The target is the flagellar secretion chaperone FliS from Syntrophobacterales.

Target sequence: MPNPVDTYRKTGVETADPLKLVIMCYDAVIDDLRKAKEYHQEKNLEATYDRVRHAQDVITELLVALDYEKGGDIAVNLGRLYNFVLRQLIVVNSRTDPQHYETLIKLLEELKGAWEQIATQQGASLGTQNGGTIVG

Starting minibinder sequence: NRLDRLRRRARRLARDFRREAAPEDRDDINELLDLAEAFVGFAVNLYNKGLISESTALRRIRRFLEILSEIFTGSAVQKVIQKFQKLFAQ

In silico complex, binder last:
Amino acid sequence: MPNPVDTYRKTGVETADPLKLVIMCYDAVIDDLRKAKEYHQEKNLEATYDRVRHAQDVITELLVALDYEKGGDIAVNLGRLYNFVLRQLIVVNSRTDPQHYETLIKLLEELKGAWEQIATQQGASLGTQNGGTIVG
Amino acid sequence: NRLDRLRRRARRLARDFRREAAPEDRDDINELLDLAEAFVGFAVNLYNKGLISESTALRRIRRFLEILSEIFTGSAVQKVIQKFQKLFAQ
Repeated sequence: MPNPVDTYRKTGVETADPLKLVIMCYDAVIDDLRKAKEYHQEKNLEATYDRVRHAQDVITELLVALDYEKGGDIAVNLGRLYNFVLRQLIVVNSRTDPQHYETLIKLLEELKGAWEQIATQQGASLGTQNGGTIVG
Repeated sequence: NRLDRLRRRARRLARDFRREAAPEDRDDINELLDLAEAFVGFAVNLYNKGLISESTALRRIRRFLEILSEIFTGSAVQKVIQKFQKLFAQ
């Protein structure tokens, strides 16, 4: 059975649903950016910075957790996308246009949507023949 | 399969744009191409693992290219995005 979370390192303590944890990380970042956008429009810079900083921390955890040996090309590709998001988060507070927050949210939603679709298919699939988890 | 062929064509297109980029556009073109290739690779790899359908992979790639068009606004990068959009528009 393919395991899409093999792109992330596993601990010695197995999680009950590692795909759900990845999706929860995306939800947290998206919520942070939505709140940051609201605080930015209210000119509440301290609350904006706190939310963007938390989003940066969560993306960094996803980036550091990538397992390049087991995740292969998928992990490399996600790493490039996460590094881009981190670079955009560095400059997002200096912009006056709330559209920048919306564009980053759209990007993260597209990535999250792919994981959610996998989660839906895995929930509906029983007895699927297991393929190897190593993919180039 | 069709997605593997499209990915190879996208790689060739990316290689040509990187080679031909004017010095003032090079950083933006390289960043755009890195992102486009990363997402295309992500979607195609998920399809090849049987985790998403071909139509889903194509739809997500097209949406991602639209997002890139919002991020990268210069004329040189917009030409690159348009070529990728044509490639995946089938």

All structures and binding changes described here come from computer prediction, not from laboratory measurement.

## Mutant 1: I52R and F64D

How does the mutant carrying I52R and F64D compare in affinity with the template, meaning the best design so far and at this point the starting binder?

It is predicted to fall short, so the template stays. In the binder's third helix, F64 rests against the target's L81 and L107. Aspartate gives up these hydrophobic contacts and brings a negative charge close to the target's E110. Binder loop position 52 only grazes the target as either isoleucine or arginine. F64D therefore looks the likelier cause, although the two replacements are not tested separately.

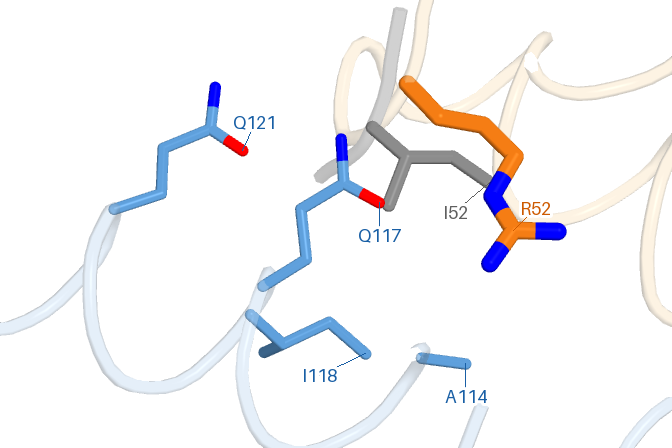
Close-up of I52R, with the old side chain in gray, the new one in orange and target residues A114, Q117, I118 and Q121 in blue. These views use one predicted model apiece and draw its polar contacts as dashes; only those that persist from model to model count as bonds in the text.

## Mutant 2: D34E and A38W

Should I expect D34E with A38W to leave binding intact, or change it?

Expect a large change for the worse, and neither replacement is kept. A38, in the binder's second helix, fits against the target's N77, R80 and L81. Tryptophan reaches on to the target's L78 and L111, while the binder's F42 loses contact with target residues I74 and L78. The large ring probably crowds a space that F42 already uses. Binder position 34, in the same helix, only brushes the target's R80 with either acidic side chain, but its share of the loss is unknown.

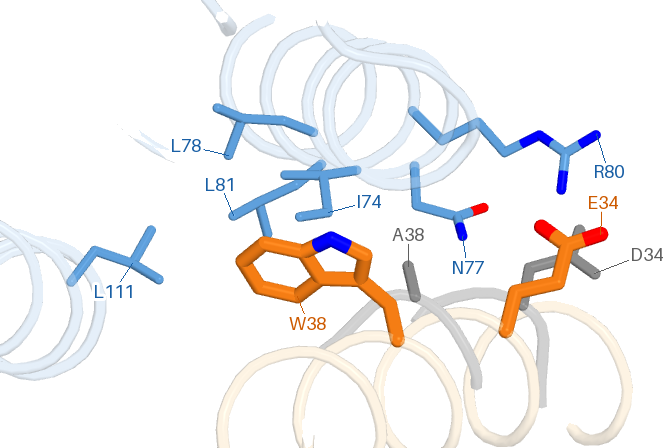
Close-up of A38W and D34E with target residues I74, N77, L78, R80, L81 and L111.

## Mutant 3: G41Y

Would G41Y strengthen the binder's grip on the target?

No, it weakens the predicted grip, and the template keeps its glycine. This second-helix position makes only marginal contact with the target's N77 before and after, so the added ring gains no real packing. Elsewhere, the salt bridge from the binder's R7 to the target's D73 disappears. Tyrosine may be awkward to accommodate here, but the local contacts offer no clear explanation.

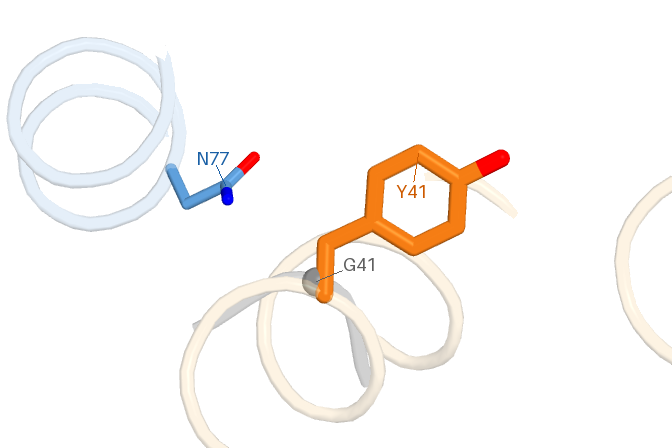
Close-up of G41Y with target residue N77.

## Mutant 4: S53A

Does the S53A mutant hold on to the target more tightly?

Seemingly not; its modelled grip stays similar, and the template is unchanged. S53 lies in a binder loop and has no consistent contact with the target. Alanine just reaches the target's Q121, and the neighboring binder residue I52 settles against the target's I118. The serine hydroxyl appears to contribute little to the interface.

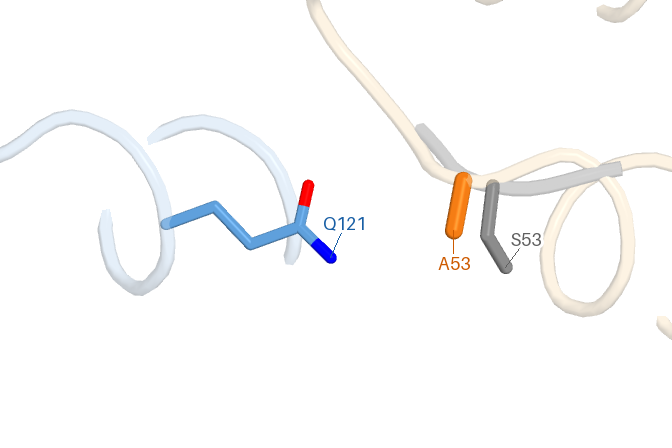
Close-up of S53A with target residue Q121.

## Mutant 5: R60Y

If I introduce R60Y, does binding go down?

Yes, predicted binding drops, so arginine stays. From the binder's third helix, R60 forms a salt bridge with the target's E110, lies against its G113 and A114, and hydrogen-bonds to the G113 backbone. Tyrosine keeps all of this except the salt bridge. The links from binder R7 to target D73 and from binder T56 to target Q117 also vanish. The cost need not come from the missing charge, since a rigid ring may simply sit less comfortably here than a flexible chain.

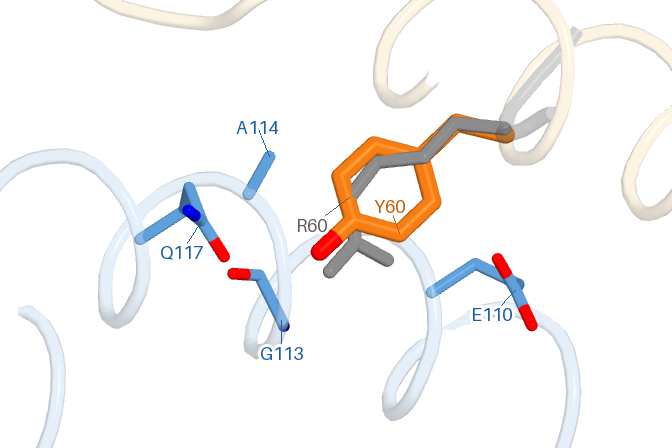
Close-up of R60Y with target residues E110, G113, A114 and Q117.

## Mutant 6: I67E

Is binding preserved, improved or reduced following I67E?

Reduced, according to the prediction, and the replacement is not carried forward. I67, in the binder's third helix, nestles against the target's K106 and L107. Glutamate still meets K106 but loses L107, and its charge ends up near the target's E110. Several contacts elsewhere also lapse. A nearby lysine might seem to invite an acid, yet lost hydrophobic contact and charge repulsion probably outweigh any attraction.

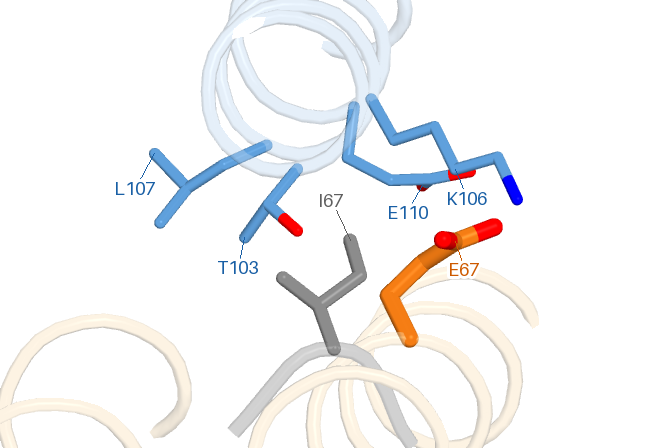
Close-up of I67E with target residues T103, K106, L107 and E110.

## Mutant 7: E37N and I67D

How does the mutant with E37N and I67D compare with the template in affinity?

Its computed affinity is lower, and both replacements are dropped. Aspartate at binder position 67 behaves as glutamate does, losing the target's L107 and sitting near the like charge of its E110. The binder's E70 also loses its hydrogen bond to the target's T103. In the second helix, E37N removes only a faint contact with the target's N77. The resemblance to I67E points to position 67, without ruling out an effect of E37N.

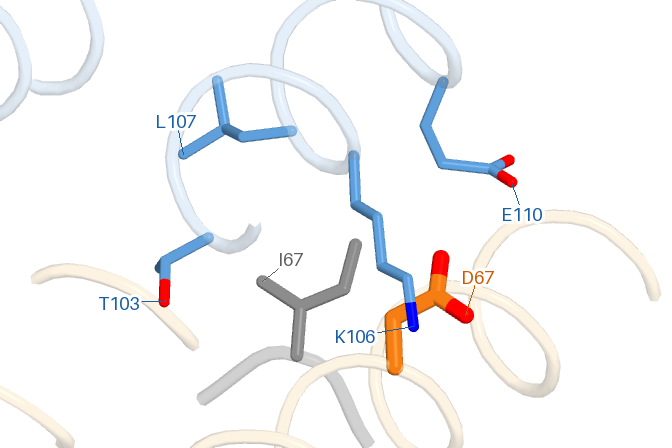
Close-up of I67D with target residues T103, K106, L107 and E110.

## Mutant 8: E31L

Should I expect E31L to change binding, or leave it intact?

Expect it to change binding for the worse, so the template retains E31. This second-helix glutamate leans on the target's F84 while its charged tip forms a salt bridge with the target's R87. Leucine preserves the F84 contact but cannot pair with arginine, which plausibly explains the decline. The hydrogen bond between binder T56 and target Q117 is lost as well.

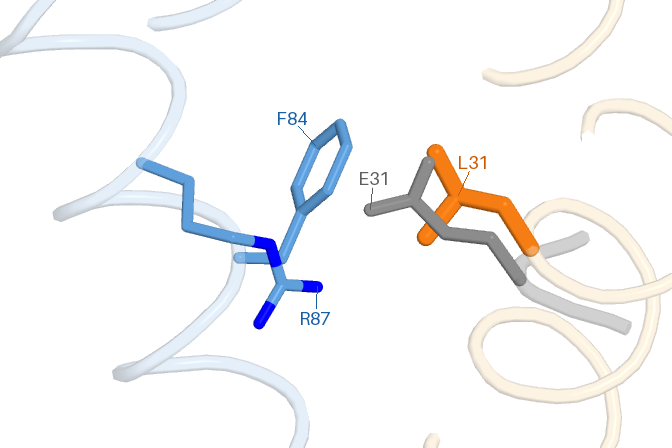
Close-up of E31L with target residues F84 and R87.

## Mutant 9: I52Y and F72V

Would I52Y together with F72V strengthen the grip?

No, the pair weakens the modelled grip and is set aside. Both positions lie in binder loops. Y52 presses more fully against the target's A114 and Q117 than isoleucine does, while V72 gives up a light touch on the target's F84. The backbone of binder L51 gains a hydrogen bond to target Q121, but binder A38 loses target L81 and binder F42 loses target W115. Gains at the edge may come at the expense of central packing, though this mutant cannot show which replacement is responsible.

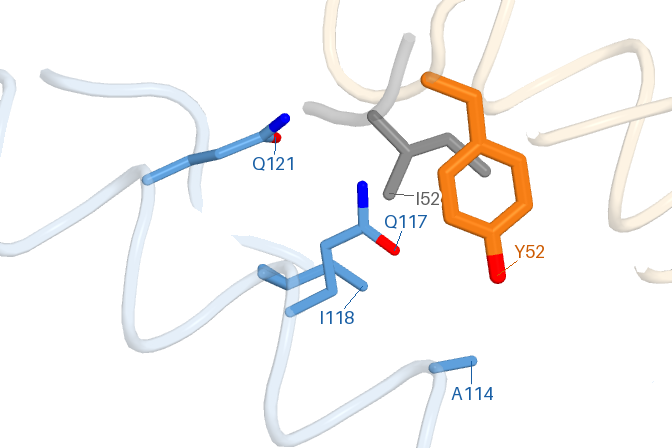
Close-up of I52Y with target residues A114, Q117, I118 and Q121.

## Mutant 10: L46F and R60L

Does the mutant with L46F and R60L hold the target more tightly?

Seemingly not; its predicted grip loosens greatly, and the template stands. In the template, second-helix L46 contacts the target's I118, and R60 engages the target's E110, G113 and A114. The mutant cannot be placed reliably on the target, so there are no new contacts to interpret. Added bulk at 46 or a shorter, branched side chain at 60 could each contribute.

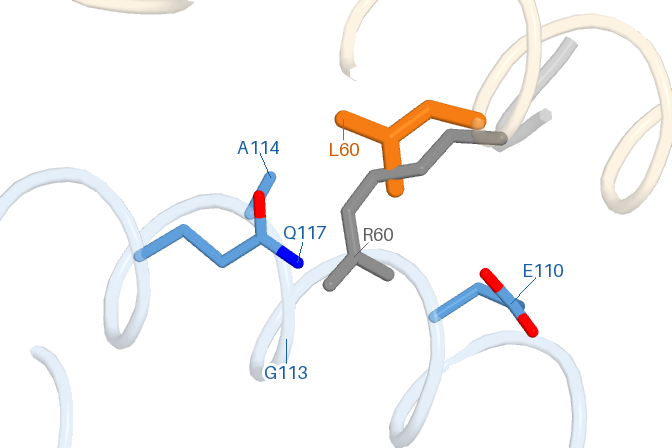
Close-up of R60L with target residues E110, G113, A114 and Q117.

## Mutant 11: T56S

If I introduce T56S, does binding go down?

No, predicted binding goes up by a large margin, and this mutant becomes the template. T56, in the binder's third helix, both hydrogen-bonds to the target's Q117 and presses against it. Serine, which lacks threonine's methyl group, keeps the hydrogen bond without the packing. The smaller side chain may let the hydroxyl meet Q117 with less crowding, but the contacts alone do not account for so large a gain.

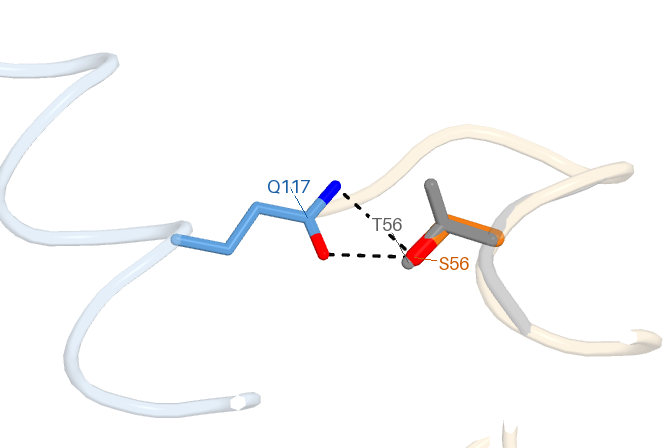
Close-up of T56S with target residue Q117.

## Mutant 12: I52Y

Is binding preserved, improved or reduced when I52Y alone is added to the T56S template?

Sharply reduced in the prediction, so I52 stays. In this template the loop isoleucine rests on the target's Q117, and tyrosine extends that contact to the target's A114. Although binder F72 gains contact with target F84, binder R60 comes away from target A114 and binder F42 from target W115. The W115 contact is missing in both mutants containing I52Y, which suggests that a bulky ring in this loop disturbs how the helices are seated.

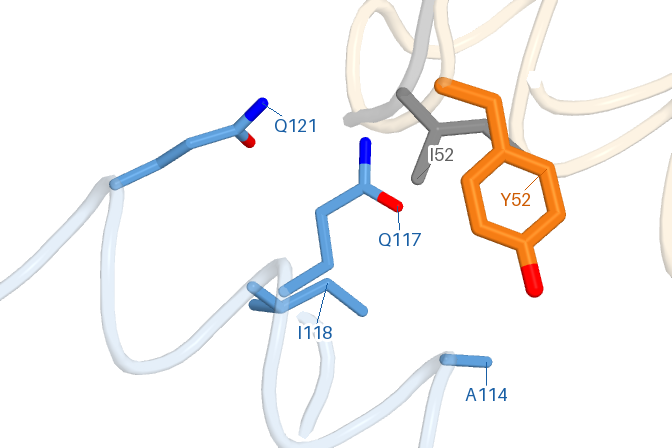
Close-up of I52Y with target residues A114, Q117, I118 and Q121.

## Mutant 13: K49I and F64I

How does affinity after K49I and F64I compare with that of the template?

It is predicted to fall far short, and neither replacement is retained. K49, in the binder's second helix, lies along the target's I74, whereas isoleucine contacts the target's P2 instead. At binder position 64, isoleucine keeps the target's L107 and meets its E110, but no longer reaches its L81. Aspartate at 64 also loses L81, so the reach of the phenylalanine ring may matter as well as its hydrophobicity. That remains an inference, because each of those mutants carries a second replacement.

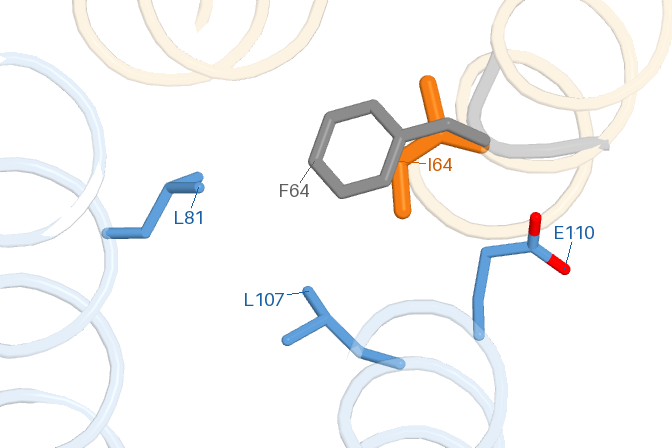
Close-up of F64I with target residues L81, L107 and E110.

## Mutant 14: L35A and I52N

Should I expect L35A with I52N to leave binding intact, or change it?

Expect a change for the better, and both replacements join T56S in the template. In the binder's second helix, A35 still contacts the target's F84 despite its smaller size. In the loop, N52 exchanges packing against the target's Q117 for a hydrogen bond, a natural pairing between amides.

Elsewhere, the binder's E31 gains packing with target R87, its F42 reaches target L81, and its N45 hydrogen-bonds to target N77, while its A38 loses contact with N77. The new polar link, a closer fit of the helix, or both could explain the gain, so neither replacement can take sole credit.

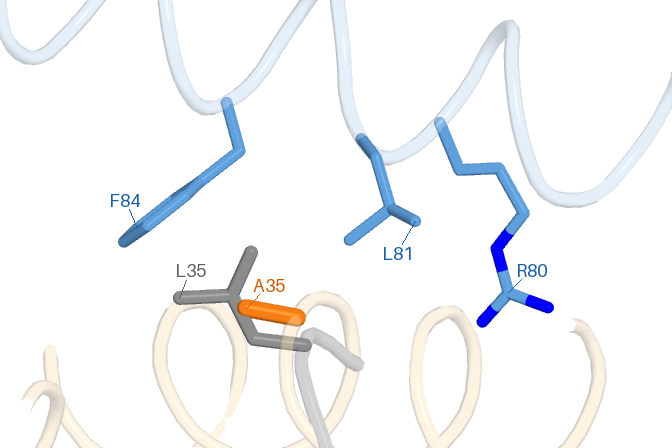
Close-up of L35A with target residues R80, L81 and F84.

## Mutant 15: R60M

Would R60M strengthen the binder's hold on the target?

No, computed binding stays roughly where it was, and the template keeps R60. Here the arginine lies against the target's E110, G113 and A114, with a salt bridge to E110 and hydrogen bonds to Q117 and the G113 backbone. Methionine only skims E110 and A114, so the contacts do not explain why so little changes. A flexible, unbranched chain may be tolerated better than tyrosine, although those two replacements are made in different templates.

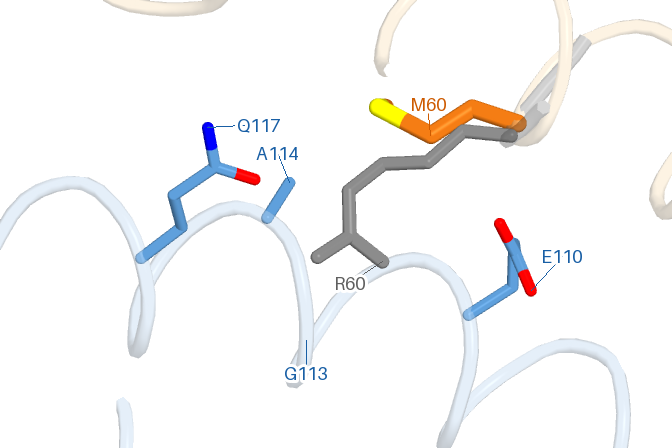
Close-up of R60M with target residues E110, G113, A114 and Q117.

## Mutant 16: E37M

Does the E37M mutant hold on to the target more tightly?

Seemingly not; its predicted grip stays similar, and the replacement is not adopted. E37, in the binder's second helix, has only glancing contact with the target's N77 and R80, and methionine makes no lasting contact. The hydrogen bond from binder N45 to target N77 disappears at little apparent cost. Position 37 seems peripheral, which fits the suspicion that I67D drives the decline in mutant 7.

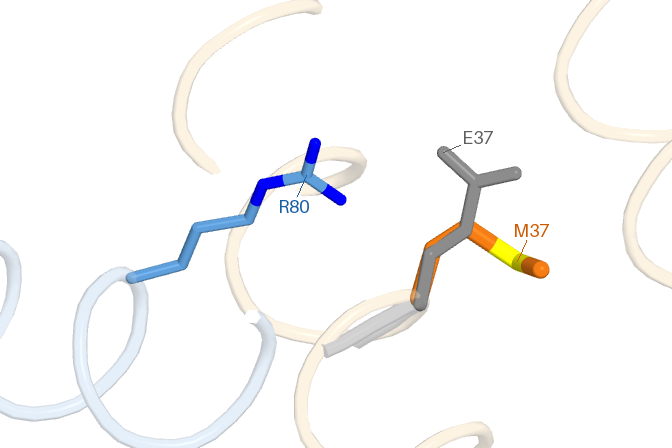
Close-up of E37M with target residue R80.

## What the predictions favor

The best design overall is mutant 14, which carries L35A, I52N and T56S. It is predicted to bind far better than the starting binder, and its interface is modelled with confidence.

Final minibinder sequence: NRLDRLRRRARRLARDFRREAAPEDRDDINELLDAAEAFVGFAVNLYNKGLNSESSALRRIRRFLEILSEIFTGSAVQKVIQKFQKLFAQ

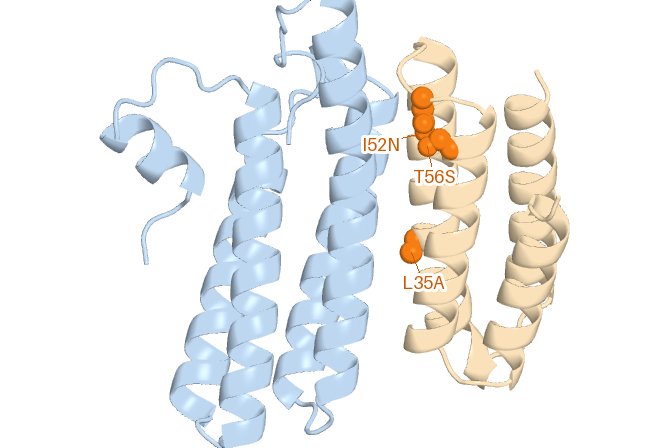
The whole final complex, with the target in pale blue, the binder in pale orange and the side chains that differ from the start as orange spheres.

The predictions favor a hydrophobic face built from the binder's second and third helices. The binder's F39, F42 and F64 converge on the target's L81 and nearby nonpolar residues, and its I67 covers the target's K106 and L107. On one flank, binder residues L46 and L51 meet target I118, and on the other, binder residues L68, I71 and F72 meet target F84. Several of these positions are never varied, so their importance is inferred from the modelled structure.

Around that face, the favored polar groups are a glutamate at binder position 31 for the target's R87 and, most clearly, a small serine at 56 for the target's Q117. Asparagine at 52 and alanine at 35 are favored as a pair. Small residues appear to suit binder positions 38 and 41. Position 60 accepts arginine or methionine in the final design, and positions 37 and 53 show some freedom.

The predictions argue against acidic side chains near the target's E110, at binder position 67 and probably 64, and against giving up the salt bridge at 31. They also disfavor tyrosine at 41, 52 and 60 and probably tryptophan at 38, where a large ring can cost contacts elsewhere even when it adds some of its own.